Student: The residue that catches my eye is a phenylalanine on a strand of the target, in a site otherwise made mostly of helices and loops. The target is the MPN domain of UPF0758 protein CPF_2399 from Clostridium perfringens, and the binder is a nanobody.

Target sequence: KISKPSDVAKLVLDELRMLRQEVLILINLDTKNKVISKKEIFKGGLNSSLVHPREIFREAVKDSAASIIICHNHPSGDPTPSRDDINITTRLKECGKMMGIELLDHLIIGDNRFISLKEKDIL

Starting nanobody: EVQLVESGGGLVQPGGSLTLSCAASGFTFSSSVMAWYRQAPGKKRELVAYITRDGETFYMDSVKGRFTISRDNAKNSVYLQMNSLRAEDTAVYYCAKWEYRDSGSYAPRRVYWGQGTLVTVSS

In silico complex, binder last:
């Protein structure tokens, strides 16, 4: 049951904040914003050429997601978004519009802090 | 209390240049991510650029190559140099401070906004 960014952070923070590499997690949601599944999609340096919408939406469709949230960590501990973070978010937003599976938020996880791109009006 | 005061807006011809300034107070400026947003008539407010604590800069595609964001931590100020201005750059420009969410606290975090300064690009 996801109603706000901190709900999502609780699901992933402990497992992501200590990692030494970037990991991208897909959270699939149903029509009532309940979590259907949480899946690791990518491990390694995050950039727009390596994160392909096809991979994300294949998994979302498989689980019959009504909407999705993505999360990834910055091993540095600083959750400030990079250019690649913004570019990936924009691509997935547009693809989600076309697929009918809305990207609700993208969380970037640092040490004990996070940023929601929805809250920054990037989504 | 956070205060952000923009200045430097005005009327300018297409192709012209303008420098916006933002004076900040009420927080530790040197440790904050600062940003510029703009809102054109009838449009949603949109991100233009941001600058990290370490001076790394990020620009949305619509302004990349034409705008330069900078900061002066000694003066608690952030600047936006706008070159090669176009009619579509006409907007109210807002200085902004980003907030991070703490993993252990439940409180809405938001972007702090200035009052805005109007930039009009017209012949």
């Amino acid at each position: 049951k996801i109603s706000k960014p901190s709900d999502v952070a609780k699901l992933v923070l402990d497992e992501l904040r200590m990692l030494r590499q970037e990991v991208l997690i897909l959270i699939n949601l149903d029509t009532k914003n309940k979590v259907i599944s949480k899946k690791e999609i990518f491990k390694g340096g995050l950039n727009s050429s390596l994160v392909h919408p096809r991979e994300i939406f294949r998994e979302a469709v498989k689980d019959s997601a009504a909407s999705i949230i993505i999360c990834h960590n910055h091993p540095s501990g600083d959750p400030t978004p990079s250019r690649d973070d913004i570019n990936i978010t924009t691509r997935l937003k547009e693809c989600g519009k076309m697929m009918g599976i809305e990207l609700l938020d993208h969380l970037i996880i640092g040490d004990n802090r996070f940023i929601s791109l929805k809250e920054k009006d990037i989504l | 209390e956070v205060q952000l005061v923009e200045s430097g807006g005005g009327l300018v011809q297409p192709g012209g240049s303008l420098t916006l300034s933002c004076a900040a107070s009420g927080f530790t400026f040197s440790s904050s991510v600062m940003a510029w947003y703009r809102q054109a008539p009838g449009k949603k407010r949109e991100l233009v650029a941001y600058i990290t604590r370490d001076g790394e800069t990020f620009y949305m595609d619509s302004v990349k190559g034409r705008f330069t964001i900078s900061r002066d931590n000694a003066k608690n100020s952030v600047y936006l140099q706008m070159n090669s201005l176009r009619a579509e750059d006409t907007a109210v420009y807002y200085c902004a401070k980003w907030e991070y969410r703490d993993s252990g606290s439940y409180a809405p975090r938001r972007v702090y906004w200035g009052q805005g300064t109007l930039v009009t690009v017209s012949s």

Tutor: The structures here are computed, so read every effect on binding as a prediction rather than a measurement. Numbering runs sequentially along each chain, not by an antibody scheme. Each variant is compared with the parent sequence, meaning the best design so far.

Student: The binder's Y100, in CDR3, lies against the target's P79, R113 and I115 and hydrogen-bonds to T80. True or false: Y100F changes binding very little.

Tutor: True, as predicted, and the parent sequence stays. Phenylalanine loses the hydrogen bond but touches all four target residues, and the binder's W98 picks up the target's I115. The hydroxyl appears dispensable.

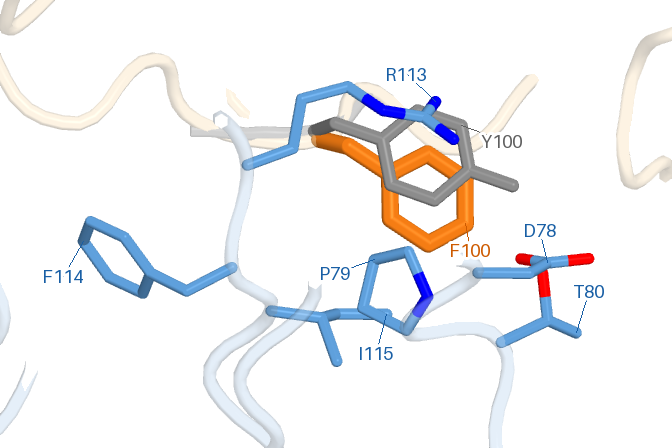
Y100F beside the target's P79, T80, R113 and I115, with the old side chain gray, the new one orange and target residues blue. Each close-up shows one of several predicted models, with close polar atoms joined by dashes; the discussion ignores those that don't recur across predictions.

Student: The binder's F58, in CDR2, rests on the target's R83. Its R101, in CDR3, meets the target's F114 through both packing and a backbone hydrogen bond, and forms a salt bridge with E119. Would F58H+R101L be preferred over the parent sequence?

Tutor: No, the parent is predicted to bind far better. The variant has no reliable placement on the target. Losing the salt bridge or the phenyl ring could matter, but their effects can't be separated.

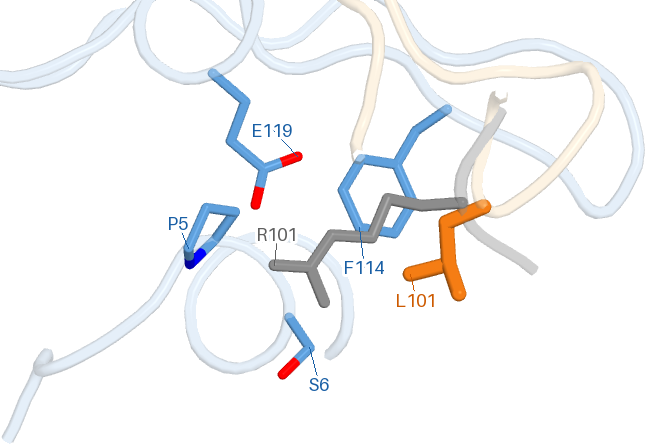
R101L overlaid on the parent's pose, near the target's P5, F114 and E119.

Student: What is the verdict on Y100G+D102I? It removes the ring beside the target's P79 and I115, along with a CDR3 aspartate that only grazes the target's N112, R113 and F114.

Tutor: Highly detrimental in the prediction, with no convincing complex. Glycine leaves the ring's space empty and may loosen the loop, though the isoleucine could share the blame.

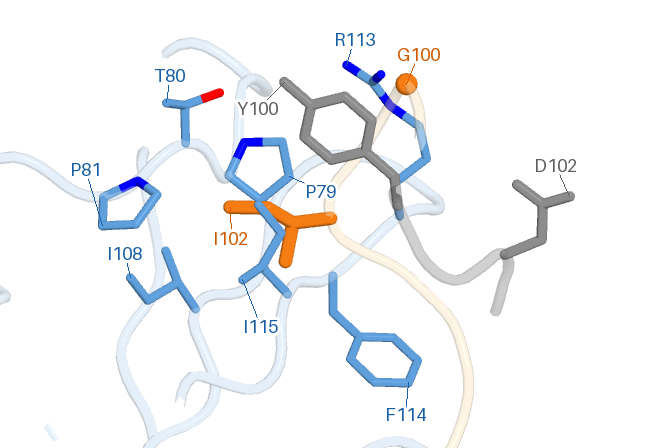
Y100G+D102I overlaid on the parent's pose, near the target's P79, T80, R113, F114 and I115.

Student: Y100W+R101I enlarges that same ring and replaces the arginine paired with the target's E119. Should it count as a gain-of-binding variant?

Tutor: No, it is expected to lose binding, and its placement is uncertain. Tryptophan may be too bulky, or the branched isoleucine may sit poorly against the target's strand.

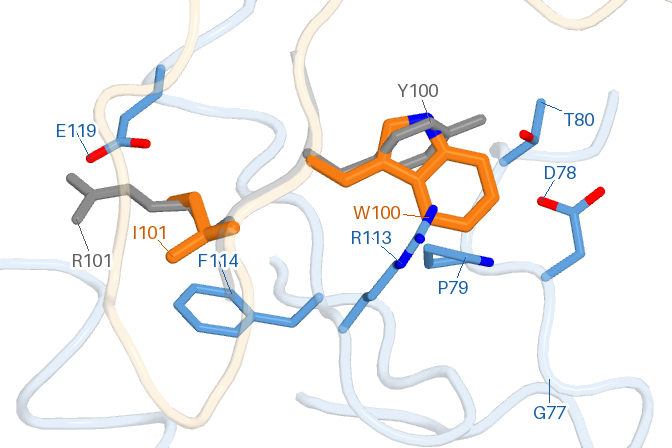
Y100W+R101I with the target's P79, T80, R113, F114 and E119.

Student: The binder's R53, in CDR2, makes a salt bridge with the target's D78 but also sits near its positively charged R113. Suppose someone swaps in R53N. Is that an upgrade?

Tutor: More of a wash, by the prediction, so it isn't kept. Asparagine makes no lasting contact. Elsewhere, the binder's V33 leaves the target's T80, while W98 reaches the target's I115. Removing an attraction and a repulsion together may roughly cancel out.

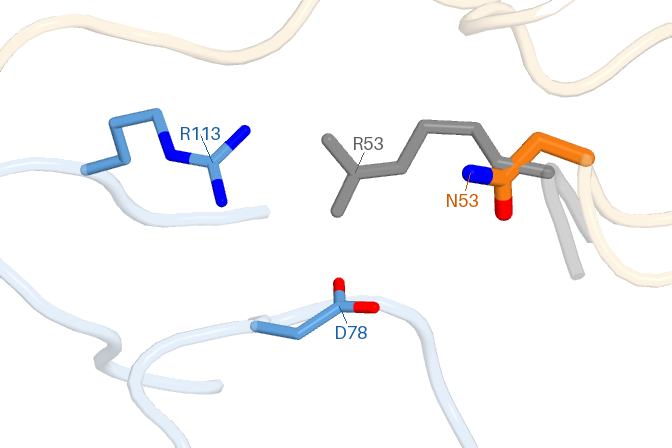
R53N with the target's D78 and R113.

Student: The binder's T57, in CDR2, just brushes the target's R83, while its W98, in CDR3, nestles against the target's P81, K120 and I122. True or false: T57W+W98L makes little difference.

Tutor: False; predicted binding deteriorates sharply, leaving no dependable pose. Leucine probably can't cover the surface that tryptophan spans, although the added bulk at binder position 57 might also interfere.

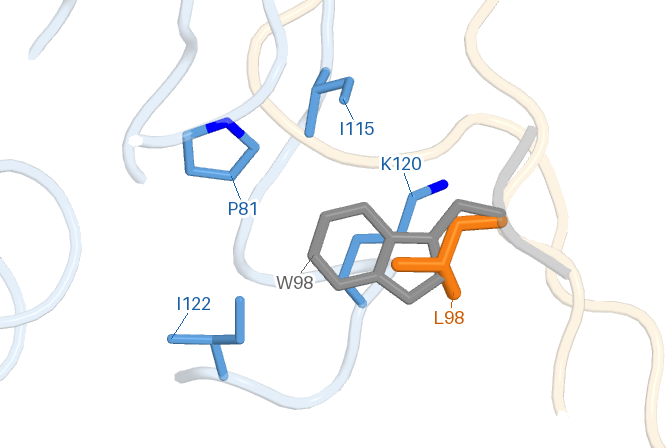
W98L overlaid on the parent's pose, beside the target's P81, I115, K120 and I122.

Student: Would Y100S be preferred over the parent sequence? It keeps a hydroxyl but drops the ring that meets the target's P79, R113 and I115.

Tutor: No, computed binding strongly favors the parent, and the variant finds no clear docking position. Since phenylalanine is tolerated here and serine isn't, the ring's packing seems to be what counts.

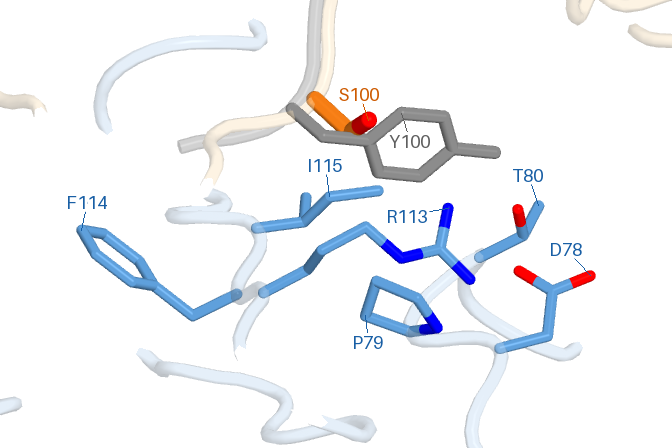
Y100S with the target's P79, T80, R113 and I115.

Student: And the verdict on W98Y, which puts a different aromatic in place of the one touching the target's P81, K120 and I122?

Tutor: Severely detrimental to predicted binding, with no trustworthy pose to inspect. This substitution stands alone, so aromatic character apparently isn't enough. The breadth of tryptophan's fused rings may be what fits this patch.

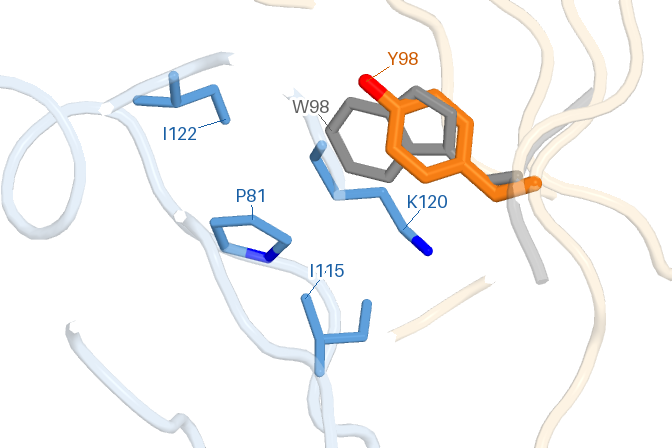
W98Y overlaid on the parent's pose, beside the target's P81, I115, K120 and I122.

Student: F58N+W98R replaces both the ring on the target's R83 and the one between its P81 and K120. Does that gain binding?

Tutor: No, it is predicted to lose a great deal, and no settled complex emerges. Arginine would bring a positive charge near the target's K120, a plausible penalty, though the asparagine's share is unknown.

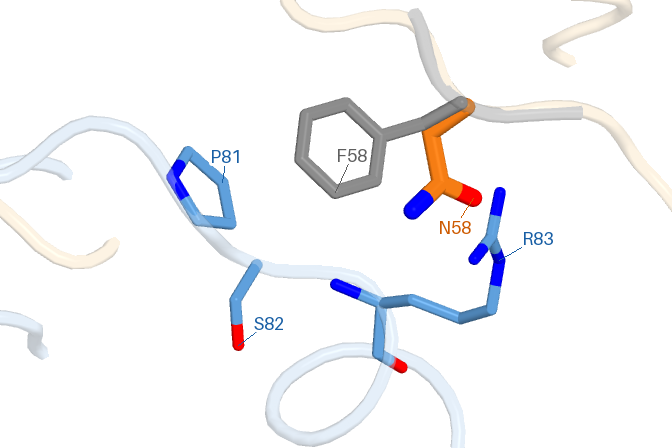
F58N overlaid on the parent's pose, near the target's P81, S82 and R83.

Student: Suppose those same two rings, with the same contacts, give way to F58A+W98R. Would that be an upgrade?

Tutor: No, a steep predicted downgrade, again without a credible pose. The shared W98R is the natural suspect, but both variants also strip the ring from binder position 58.

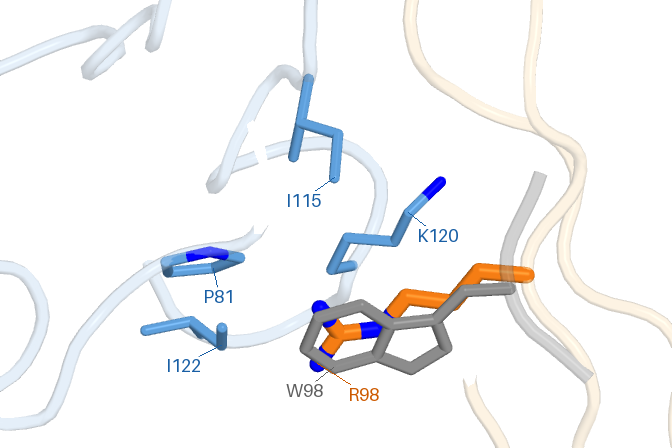
W98R overlaid on the parent's pose, beside the target's P81, I115, K120 and I122.

Student: Back to the binder's R101, which lies along the target's F114 and pairs with its E119. True or false: R101Y changes binding very little.

Tutor: False; modelled binding improves, and this becomes the parent sequence. Tyrosine keeps the backbone hydrogen bond to the target's F114, lies against P5, F114 and E119, and hydrogen-bonds to E119 in place of the salt bridge. The ring seems to offer broader packing while still giving the glutamate a partner. Elsewhere, the binder's Y37 and W98 gain contact with the target's D121 and I115 respectively, and its S103 hydrogen-bonds to the backbone of the target's R113.

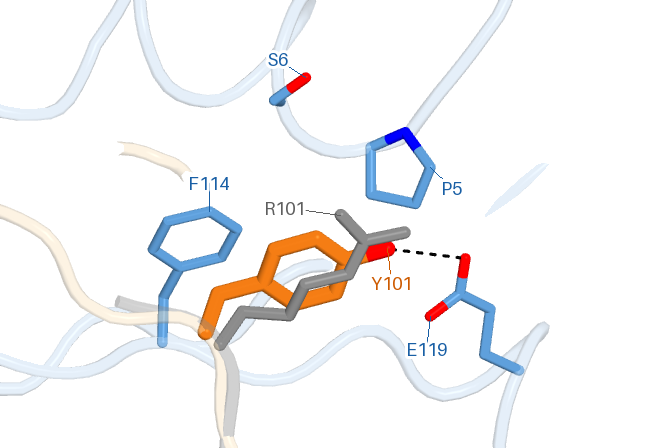
R101Y with the target's P5, S6, F114 and E119.

Student: The binder's V111, in CDR3, leans on the target's K120. Would V111D be preferred over the new parent sequence?

Tutor: Yes, it is predicted to bind far better, and it is carried forward. Aspartate stays against that lysine and adds a salt bridge. A polar side chain probably suits the lysine's charged tip better than valine does.

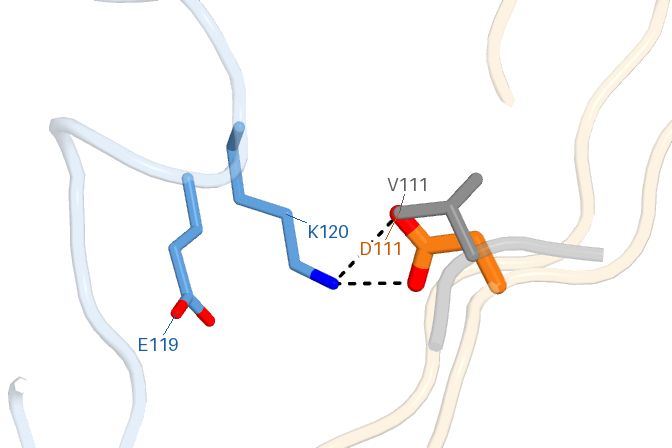
V111D with the target's E119 and K120.

Student: The binder's F58 now touches the target's R83 and I86. Its Y106, in CDR3, covers the target's helical residues S6, A9, K10 and L13, plus F114. Verdict on F58I+Y106M?

Tutor: Beneficial, as computed, so both join the parent sequence. Isoleucine keeps the same partners, and methionine keeps all but L13. The binder's Y50 also settles against the target's P81 and I86, and its E56 forms a salt bridge with the target's R83. Slimmer side chains may let their neighbors come closer, but neither substitution can take the credit alone.

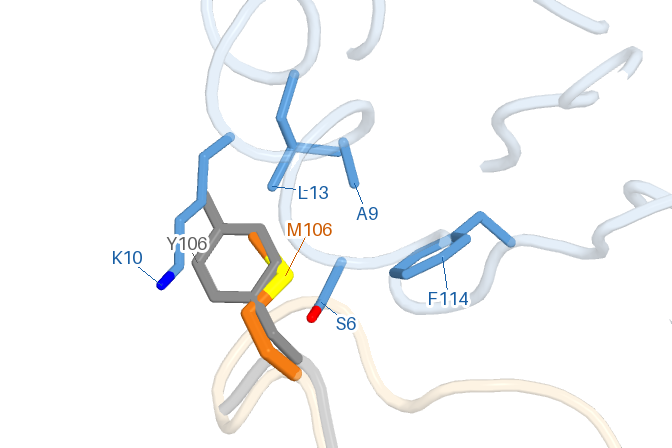
Y106M with the target's S6, A9, K10, L13 and F114.

Student: In CDR3, the binder's E99 hydrogen-bonds through its backbone to the target's K120, and Y100 still meets the target's P79, T80, R113 and I115. Is E99Q+Y100R a gain-of-binding variant?

Tutor: No, the predicted loss is large. Glutamine preserves the backbone bond. Arginine keeps the packing, but loses the hydrogen bond to the target's T80 and puts a like charge beside R113. The binder's W98, S103 and D111 shed contacts too. Repulsion is a likely cause, although removing the glutamate's charge may contribute.

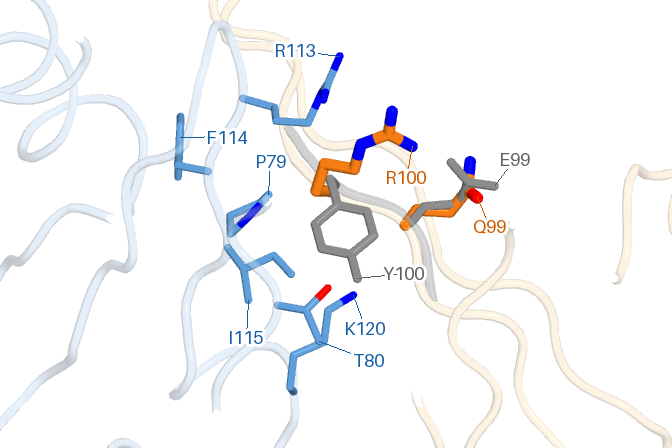
E99Q+Y100R with the target's P79, T80, R113, I115 and K120.

Student: Suppose someone swaps in W98T, where the tryptophan now lies against the target's P81, I115 and K120. An upgrade?

Tutor: No, a predicted downgrade. Threonine only skims the target's I115 and K120, which again suggests that this patch needs a broad side chain to fill it.

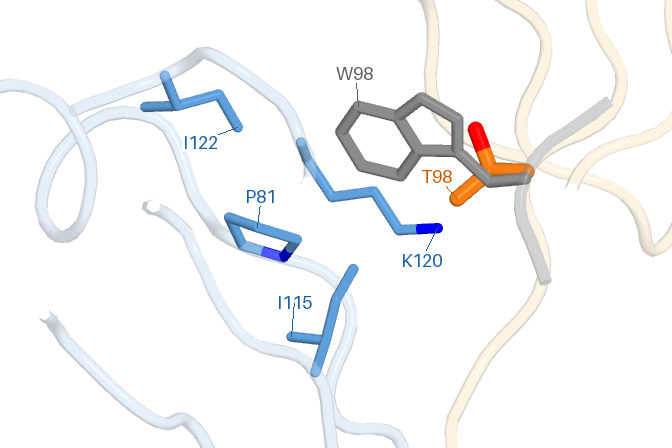
W98T with the target's P81, I115, K120 and I122.

Student: In CDR2, the binder's Y50 hydrogen-bonds to the backbone of the target's P81 and touches both P81 and I86, while I58 rests on the target's R83 and I86. True or false: Y50R+I58R hardly changes binding.

Tutor: False; computed binding deteriorates greatly, and the nanobody can't be placed with confidence. Two new positive charges near the target's R83 would probably be repelled, and both would replace good packing partners for I86.

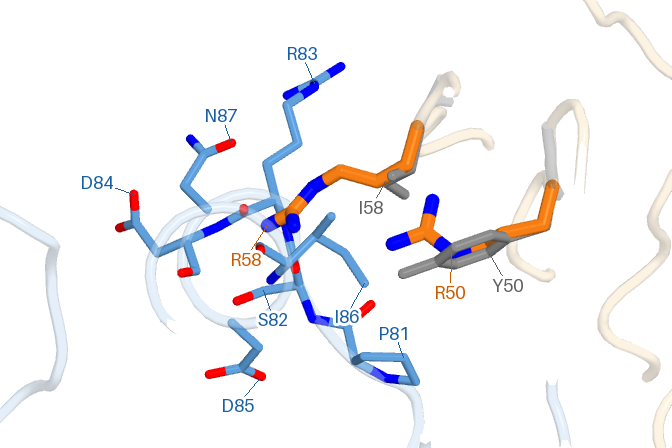
Y50R+I58R overlaid on the parent's pose, near the target's P81, R83 and I86.

Student: The binder's D111 has both packing and a salt bridge with the target's K120. Would D111Q be preferred over the parent sequence?

Tutor: No, neither is predicted to bind better, so aspartate stays. Glutamine scarcely reaches the lysine, and the binder's K44 ends up near the like-charged K118 of the target. The contacts don't explain the tie. It does suggest that the benefit of V111D owes more to replacing valine with something polar than to the salt bridge itself.

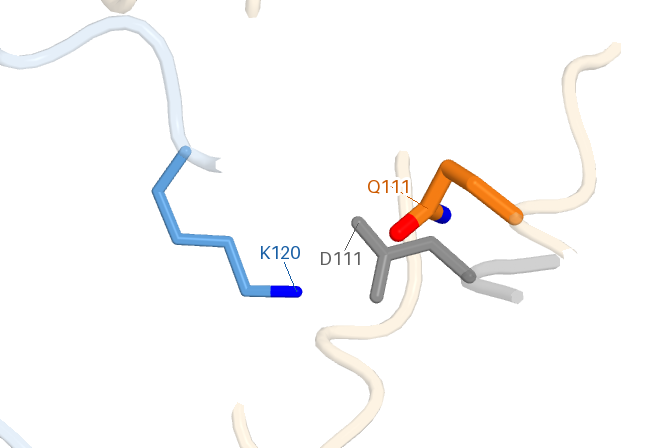
D111Q with the target's K120.

Student: The binder's T52, in CDR2, makes only glancing contact with the target's T80. Verdict on T52N?

Tutor: Neutral in the prediction, and the parent sequence stands. Asparagine's contact is just as faint, so there seems to be little at stake in this exchange.

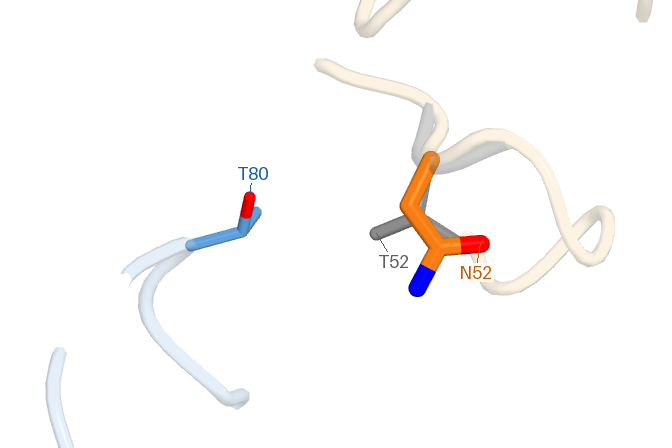
T52N with the target's T80.

Student: Which design comes out best overall?

Tutor: The one carrying F58I+R101Y+Y106M+V111D. It is predicted to bind far better than the starting nanobody, and its interface is modelled with confidence.

Its sequence: EVQLVESGGGLVQPGGSLTLSCAASGFTFSSSVMAWYRQAPGKKRELVAYITRDGETIYMDSVKGRFTISRDNAKNSVYLQMNSLRAEDTAVYYCAKWEYYDSGSMAPRRDYWGQGTLVTVSS

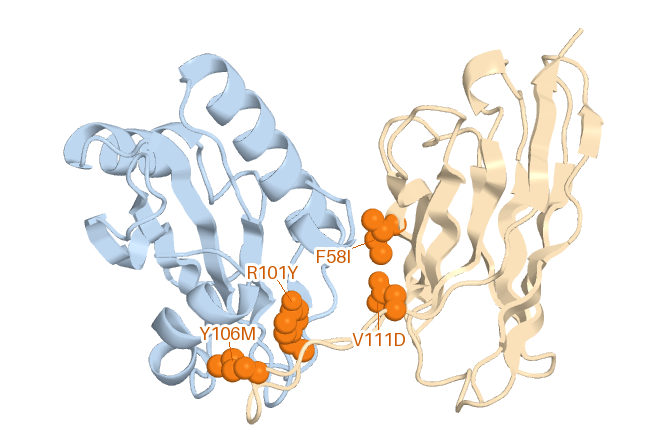
The whole final complex, with the target pale blue, the binder pale orange and the side chains that differ from the start as orange spheres.

Student: So what does this target want from a binder?

Tutor: The predictions favor an aromatic core in CDR3. That means tryptophan at 98 across the target's P81, I115 and K120, tyrosine or phenylalanine at 100 against its P79, R113 and I115, and tyrosine at 101, pairing backbones with the target's F114 while reaching E119. At binder position 111, facing the target's K120, they favor a polar residue, with aspartate and glutamine about equal.

Around that core, they favor the binder's I58 and M106 as a pair, each on a target helix, with Y50 kept beside the target's P81 and I86. Binder positions 52 and 53 both tolerate asparagine. The things to avoid, on these predictions, are shrinking the binder's W98, removing its ring at 100 and, more tentatively, adding positive charge near the target's R83, R113 or K120.